# Changing a minibinder against a radical SAM protein

The target is a radical SAM core domain-containing protein from Thermodesulfobacteriota.

Target sequence: MVSLGIESANPQILARHKSGVSLDVVRATVKQIQTAGLRAKGLFMMGLPGETEESIRQTSDFIISLGLDDMNMSKFTPFPGAPLWPTIKEEGDFNEDWRLMNCLNFVFIPNGIASKERLDLLYNKHVKRFYSDHEWRRKFRRRLWQHRKSLAYLIHHLPSFWLAKRRFDPGRW

Starting binder: MKKKRKRRKILKKLLKYFKKLKKEFEKKFSEIFDKLVEKNGNGSPTSPKFQKKQKQLASIAQKFHNKIQKPIYILEILLDD

Structure prediction before any mutation:
Amino acid sequence: MVSLGIESANPQILARHKSGVSLDVVRATVKQIQTAGLRAKGLFMMGLPGETEESIRQTSDFIISLGLDDMNMSKFTPFPGAPLWPTIKEEGDFNEDWRLMNCLNFVFIPNGIASKERLDLLYNKHVKRFYSDHEWRRKFRRRLWQHRKSLAYLIHHLPSFWLAKRRFDPGRW
Amino acid sequence: MKKKRKRRKILKKLLKYFKKLKKEFEKKFSEIFDKLVEKNGNGSPTSPKFQKKQKQLASIAQKFHNKIQKPIYILEILLDD
């Protein structure tokens, strides 16, 4: 599976945060990956400075139009020492508590989004939109069928794998 | 009918399992992150050592999304059918 770092489909956000990315090249690249028999995964980020409800919708529409096999929607977390850090407060509402800067929560709310609650709702809506897409669900169900015996084995032995404890013990990462 | 009901029962058990994993992960991850912040509390947040640890924690958070949160979204959608 090949991963592509795209971040956004809004031209202004792309130009600011991921210069050199062409959406037409992204489309062609996804098609080339899939024609080669490989799975294509898109990496996107919500809540960058300059983000609005329209730019979120544009990115979500683009994600659906790509026909990706998988995607990750990350939450923007400003970090001390990054180029944006000195001016981040001008771009939105920002909680400077380092304890929240763990990429699991929105700690920065761009000026174009009304509240953290609204941004959380938009995040969940558009992530669920991807998994609700009929084309994606068709591909996913086909993969479940292809791997049905392996999945039955994992479900039957779920307590024996201890996946959460092992993966979420940072001392073992 | 029996197949569909049995399938929904399995999906509900899996959803409950992943939601429990989510709670356990969030607790443990928060504890480790708090310790990292405390250890760097008198140091510069721009230090390469602190930034390296933050990147490691961000990678772990991404694995959480892929291994726990994504299955939860998928299971919830399947159960709405």
């Amino acid at each position: 599976m090949v991963s592509l770092g795209i971040e956004s489909a809004n031209p202004q956000i792309l130009a600011r945060h991921k210069s050199g990315v062409s959406l037409d090249v992204v489309r062609a690249t996804v098609k080339q990956i899939q024609t080669a028999g490989l799975r294509a995964k898109g990496l996107f980020m919500m809540g960058l400075p300059g983000e609005t409800e329209e730019s979120i919708r544009q990115t979500s529409d683009f994600i659906i139009s790509l026909g990706l096999d998988d995607m990750n929607m990350s939450k923007f977390t400003p970090f001390p020492g990054a180029p944006l850090w000195p001016t981040i407060k001008e771009e939105g509402d920002f909680n400077e508590d380092w304890r929240l800067m763990n990429c699991l929560n929105f700690v920065f709310i761009p000026n174009g989004i009304a509240s953290k609650e609204r941004l959380d709702l938009l995040y969940n809506k558009h992530v669920k939109r991807f998994y609700s897409d009929h084309e994606w669900r068709r591909k996913f169900r086909r993969r479940l069928w292809q791997h049905r015996k392996s999945l039955a084995y994992l479900i039957h032995h779920l307590p024996s794998f201890w996946l959460a404890k092992r993966r979420f013990d940072p001392g073992r990462w | 009918m029996k197949k569909k009901r049995k399938r929904r029962k399995i999906l509900k058990k899996l959803l409950k399992y992943f939601k429990k994993l989510k709670k356990e992960f969030e607790k443990k991850f928060s504890e480790i992150f708090d310790k990292l912040v405390e250890k760097n509390g008198n140091g510069s947040p721009t230090s390469p050592k602190f930034q390296k640890k933050q990147k490691q924690l961000a990678s772990i958070a991404q694995k959480f999304h892929n291994k726990i949160q994504k299955p939860i979204y998928i299971l919830e959608i399947l159960l709405d059918d």

All structures and binding changes here are computed predictions, not measurements.

## Y17K, P45I and Q54H

With the starting binder as the baseline, is this mutant affinity-enhancing, affinity-reducing or neutral?

Prediction: Neutral, so the baseline stays.

In the binder's second helix, H54 keeps the glutamine's contact with target F79 and adds hydrogen bonds to the target backbone at W98 and M101. However, Y17K in the first helix gives up target L158, and P45I in the connecting loop gives up target P80. Gains and losses may cancel.

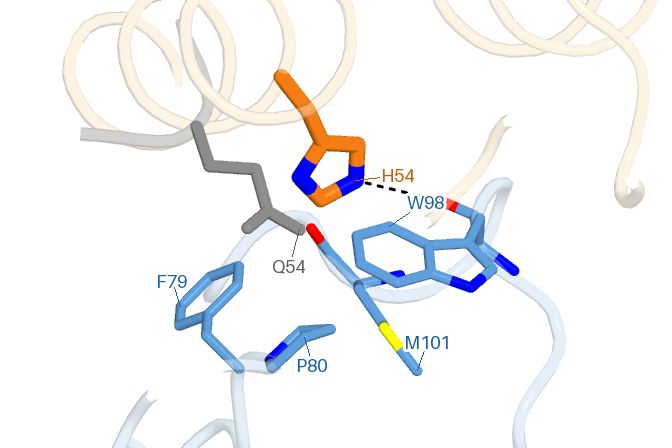
Q54H beside target F79, P80, W98 and M101, with the old side chain gray, the new one orange and target residues blue. These views use one predicted model apiece and draw its polar contacts as dashes; the discussion ignores those that don't recur across predictions.

## V37I, N66H and K70F

What do these changes mean for target engagement?

Prediction: Probably weaker engagement, and they are dropped.

The mutant cannot be placed reliably, so only the old contacts offer clues. Binder V37 rests against target W98 and R99, binder N66 hydrogen-bonds to target N72, and binder K70 forms a salt bridge with target D70. Phenylalanine cannot replace that charge pairing, a plausible but unisolated cause.

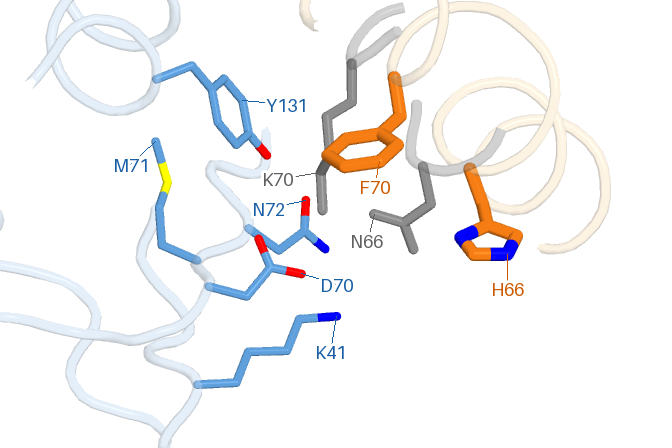
K70F and N66H near target K41, D70, N72 and Y131.

## L21Q, F25M and I77F

Does this mutant bind more tightly or more loosely than the baseline?

Prediction: More loosely, so the baseline stands.

No dependable structure emerges. In the baseline, binder L21 has no lasting target contact, F25 meets target L104 and F168, and binder I77 fits against target K128, Y131 and R137. Methionine removes an aromatic face, while phenylalanine may be too bulky at 77.

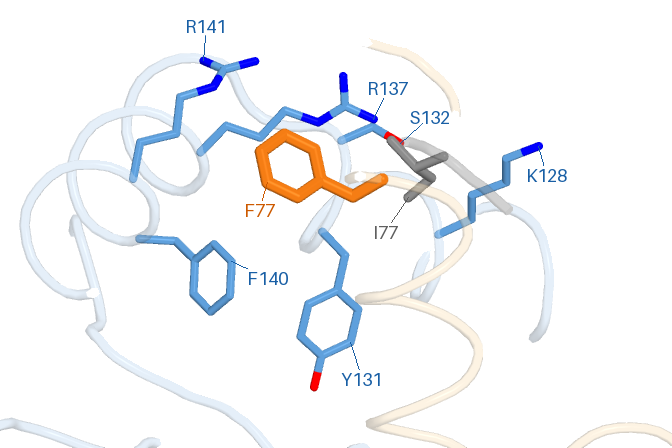
I77F among target K128, Y131, R137 and F140.

## Y17F, F64Y and I74V

Could these changes weaken the interaction?

Prediction: Unlikely; it should stay similar. None is kept.

Binder F17 retains target L158 and adds W162, while binder Y64 loses target L104. The smaller V74 still reaches the target's aromatic cluster of Y131, W136 and F140. Most of the hydrophobic packing survives, which may explain the tolerance.

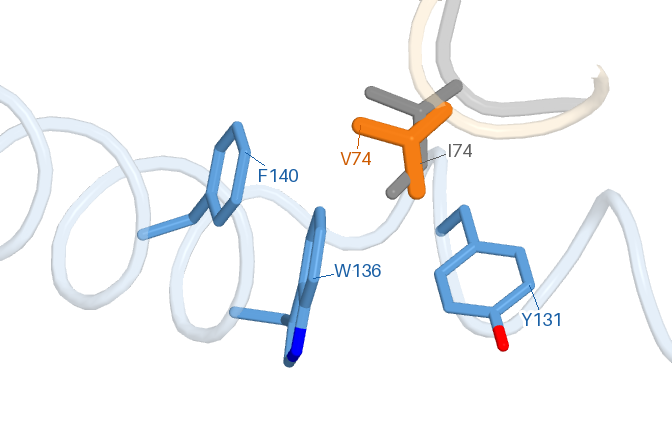
I74V beside target Y131, W136 and F140.

## K63Y, I68V and I77K

Would swapping the baseline for this mutant improve binding?

Prediction: No, a setback, and the swap is not made.

How this mutant sits is uncertain. Of the replaced residues, only I77 steadily touches the target. A lysine there would bring positive charge near target K128 and R137, so repulsion is a reasonable suspect.

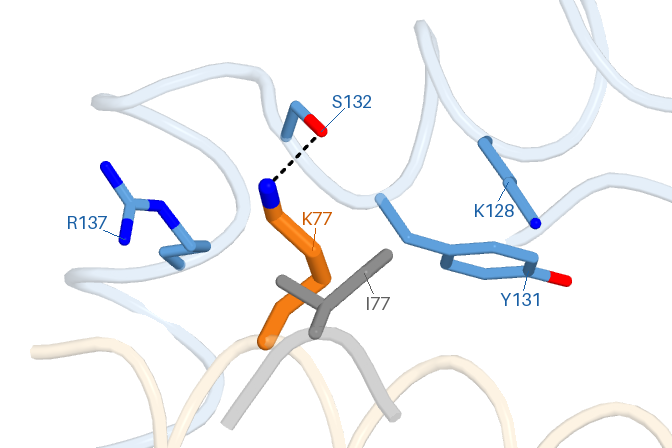
I77K near target K128, Y131, S132 and R137.

## T46I, F64Y and K70Q

Are these changes worth making?

Prediction: Not for binding; no change is expected, and the baseline stays.

Binder Q70 trades the salt bridge for hydrogen bonds to target D70, Y131 and the M71 backbone, and removes a positive charge near target K41. This suggests that a neutral hydrogen bonder can stand in for lysine. Binder I46 only grazes target P80, and binder Y64 leaves target L104 to brush F168.

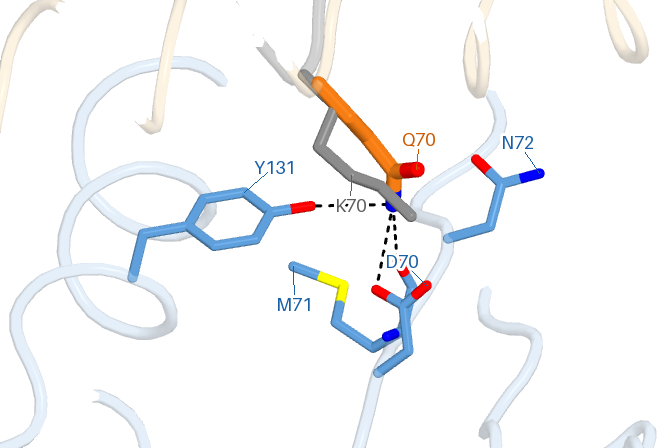
K70Q with target D70, M71, N72 and Y131.

## G41E and A58R

Is this mutant affinity-enhancing, affinity-reducing or neutral?

Prediction: Affinity-enhancing. It becomes the baseline.

In the second helix, A58 hardly reaches target C103, whereas the long arginine lies against both C103 and F79. Loop position 41 makes no steady contact either way. Elsewhere, binder K28 gains a salt bridge with target D169, while binder D81 loses one with target R141. Arginine's reach may help, but its effect is not separated from that of G41E.

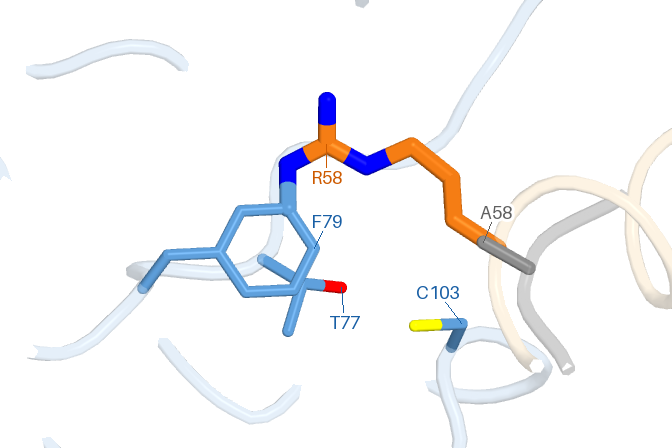
A58R beside target T77, F79 and C103.

## D34N, I74Y and D80A

What consequence should these changes have for engagement?

Prediction: Probably weaker engagement, so the mutant is set aside.

Binder Y74 holds target W136 and F140 but loses the isoleucine's contact with Y131. Binder position 34 has no stable partner before or after, and A80 merely skims target R137. The larger ring may fit poorly in these surroundings, though removing two negative charges from a lysine-rich binder could also matter.

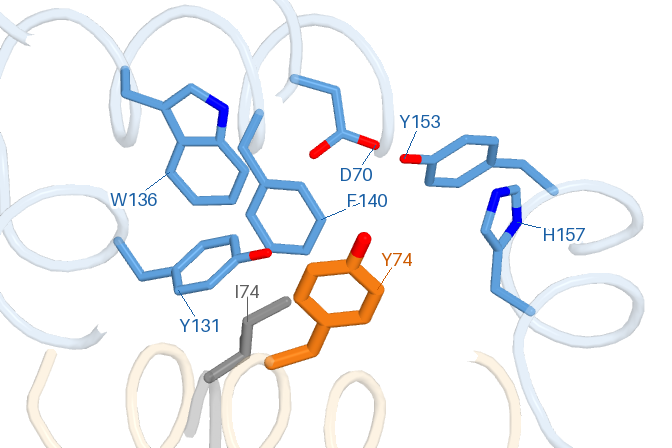
I74Y among target D70, Y131, W136 and F140.

## K28H, F50E and F64V

Is this mutant's hold tighter or looser than the baseline's?

Prediction: Far looser. The changes are discarded.

There is no trustworthy complex to inspect, but each change replaces a contacting residue. Binder K28 pairs with target D169, binder F50 leans on target W98, and binder F64 meets target L104. Putting a carboxylate against tryptophan could be especially costly, although the blame cannot be divided.

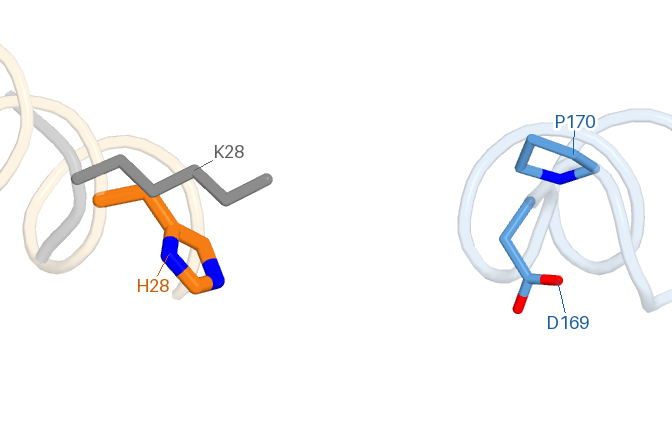
K28H beside target D169 and P170.

## V37T and I74L

Could this pair weaken the interaction?

Prediction: Yes, it likely does, and the baseline is retained.

Binder L74 touches the same target aromatics as isoleucine. In the first helix, T37 loses valine's packing against target W98 and R99. Threonine is similar in size but more polar, so position 37 may need a nonpolar surface. The salt bridge from binder K28 to target D169 also disappears.

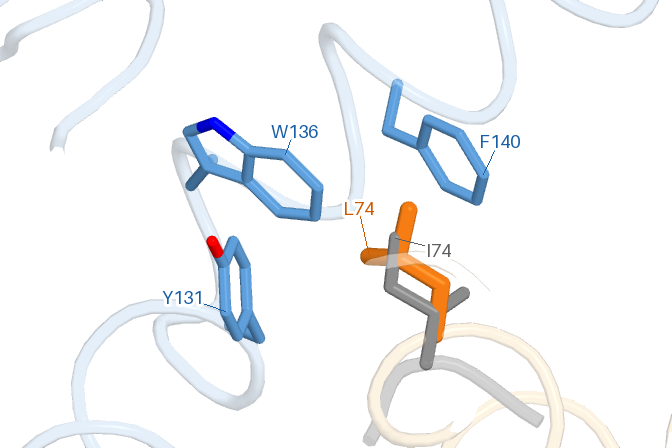
I74L with target Y131, W136 and F140.

## Q54H, I74Y and I77A

Would this mutant improve on the baseline?

Prediction: Yes, an improvement. All three changes carry forward.

Binder Y74 keeps contact with target Y131, W136 and F140 and adds a hydrogen bond to target D70. One helical turn away, A77 makes only glancing contacts where isoleucine packed against target K128, Y131 and S132. Binder H54 retains the bond to the target's M101 backbone and adds packing with F79.

I74Y appeared earlier in a losing mutant that kept I77, so alanine may make room for the ring. No mutant tests that pairing alone.

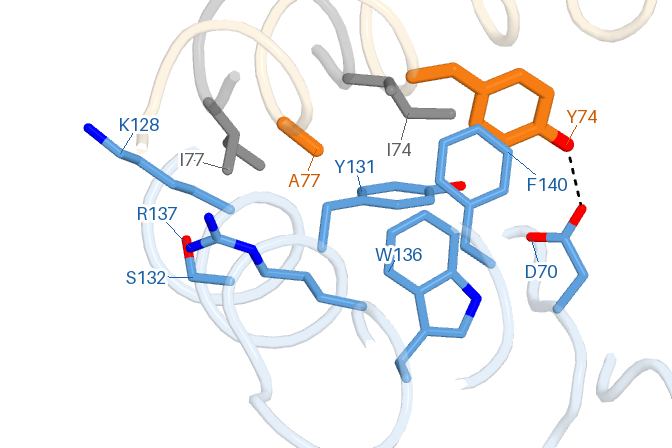
I74Y and I77A among target D70, Y131, W136, R137 and F140.

## E26S, F33Y and R58M

Is this combination worth adopting?

Prediction: Not for binding, which should be unchanged. The baseline stays.

Binder Y33 keeps the phenylalanine's packing and adds hydrogen bonds to the target backbone at W98 and M101. Binder M58 retains target C103 and adds N102, hinting that reach matters more than charge there. Binder S26 loses a faint contact with target L104. The contacts do not explain why no gain follows.

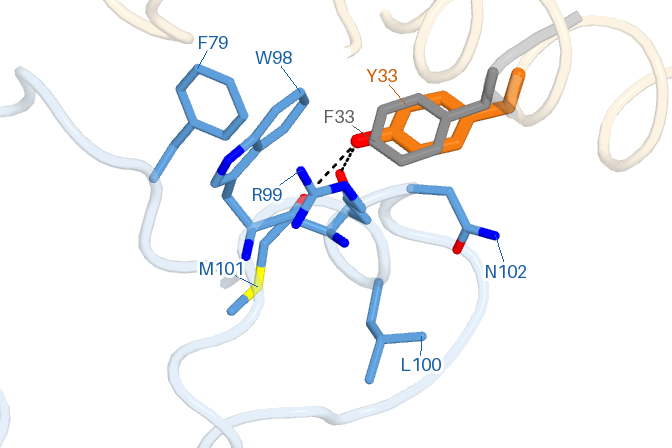
F33Y near target W98, R99, M101 and N102.

## K4R, R7I and F29V

Should this mutant be classed as affinity-enhancing, affinity-reducing or neutral?

Prediction: Affinity-enhancing, making it the new baseline.

Binder positions 4 and 7 have no steady target partners, and V29 meets target N102 and L104 as phenylalanine did. The whole binder shifts, however: its D34 forms a salt bridge with target R99 and its H54 bonds to the backbone of target W98, while contacts with target P80 are lost. The smaller valine may permit this resettling, but the other changes could contribute.

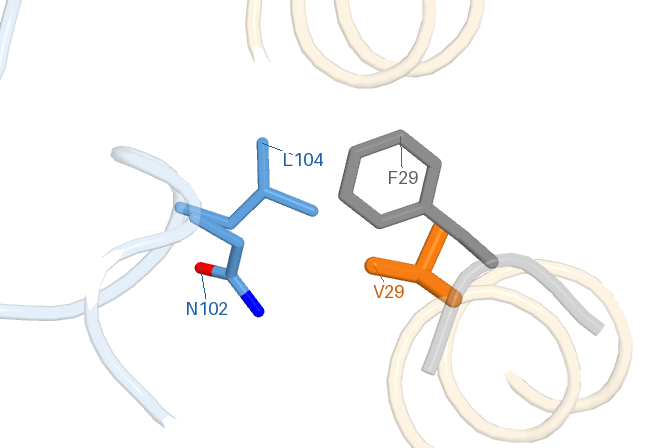
F29V beside target N102 and L104.

## Y17K and K70R

How should this pair affect engagement?

Prediction: Probably no change, so neither is kept.

Binder R70 preserves the salt bridge to target D70 and the hydrogen bond to Y131, but loses lysine's bonds to target M71 and N72 and sits near the like-charged target K41. Binder K17 gives up target W162, again suggesting that the ring at 17 is dispensable.

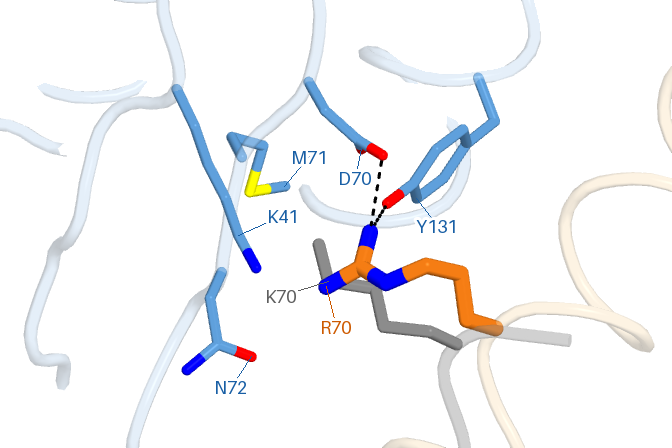
K70R with target K41, D70, M71, N72 and Y131.

## Y17K, Q51Y and N66Q

Does this mutant bind more tightly or more loosely than the baseline?

Prediction: Neither; it should bind about as well, and the baseline stays.

Binder Y51 remains against target W98 and adds a hydrogen bond to the P80 backbone. Binder position 66 only grazes target N72 with either amide. Losing binder Y17's contact with target W162 and binder D34's salt bridge with target R99 may offset any gain.

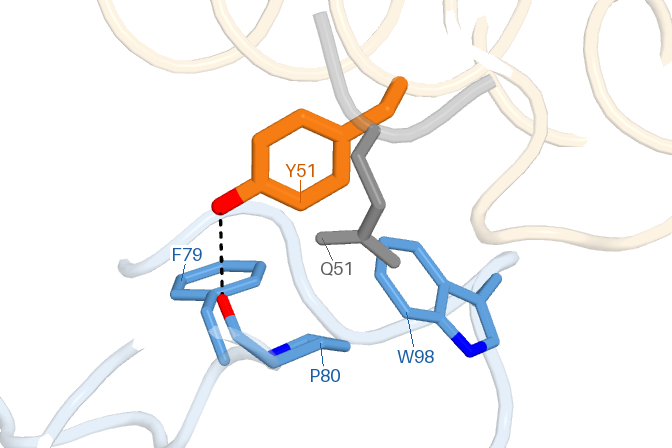
Q51Y near target F79, P80 and W98.

## The resulting design and what the target favors

The best design carries K4R, R7I, F29V, G41E, Q54H, A58R, I74Y and I77A. It is predicted to bind far better than the start, with a confidently modelled interface.

Final binder: MKKRRKIRKILKKLLKYFKKLKKEFEKKVSEIFDKLVEKNENGSPTSPKFQKKHKQLRSIAQKFHNKIQKPIYYLEALLDD

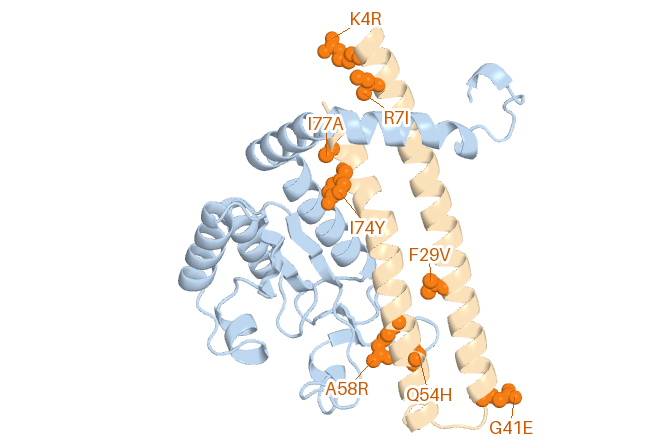
The final complex, with the target pale blue, the binder pale orange and side chains that differ from the start as orange spheres.

Because every mutant combines changes, preferences at single positions are inferences. Along the target loop from W98 to L104, the predictions favor nonpolar binder residues at 29, 37 and 50, an aromatic ring at 33, a backbone hydrogen bonder at 54 and a long side chain at 58.

Around target D70 and the neighboring aromatic cluster, they favor a polar hydrogen-bond donor at binder position 70 (lysine, arginine or glutamine), and tyrosine at 74 together with a small residue at 77. Binder position 17 appears permissive.

The predictions disfavor combinations that put phenylalanine at binder position 70, a bulky ring or positive charge at 77, or polar groups at 37 and 50, where the binder covers target W98.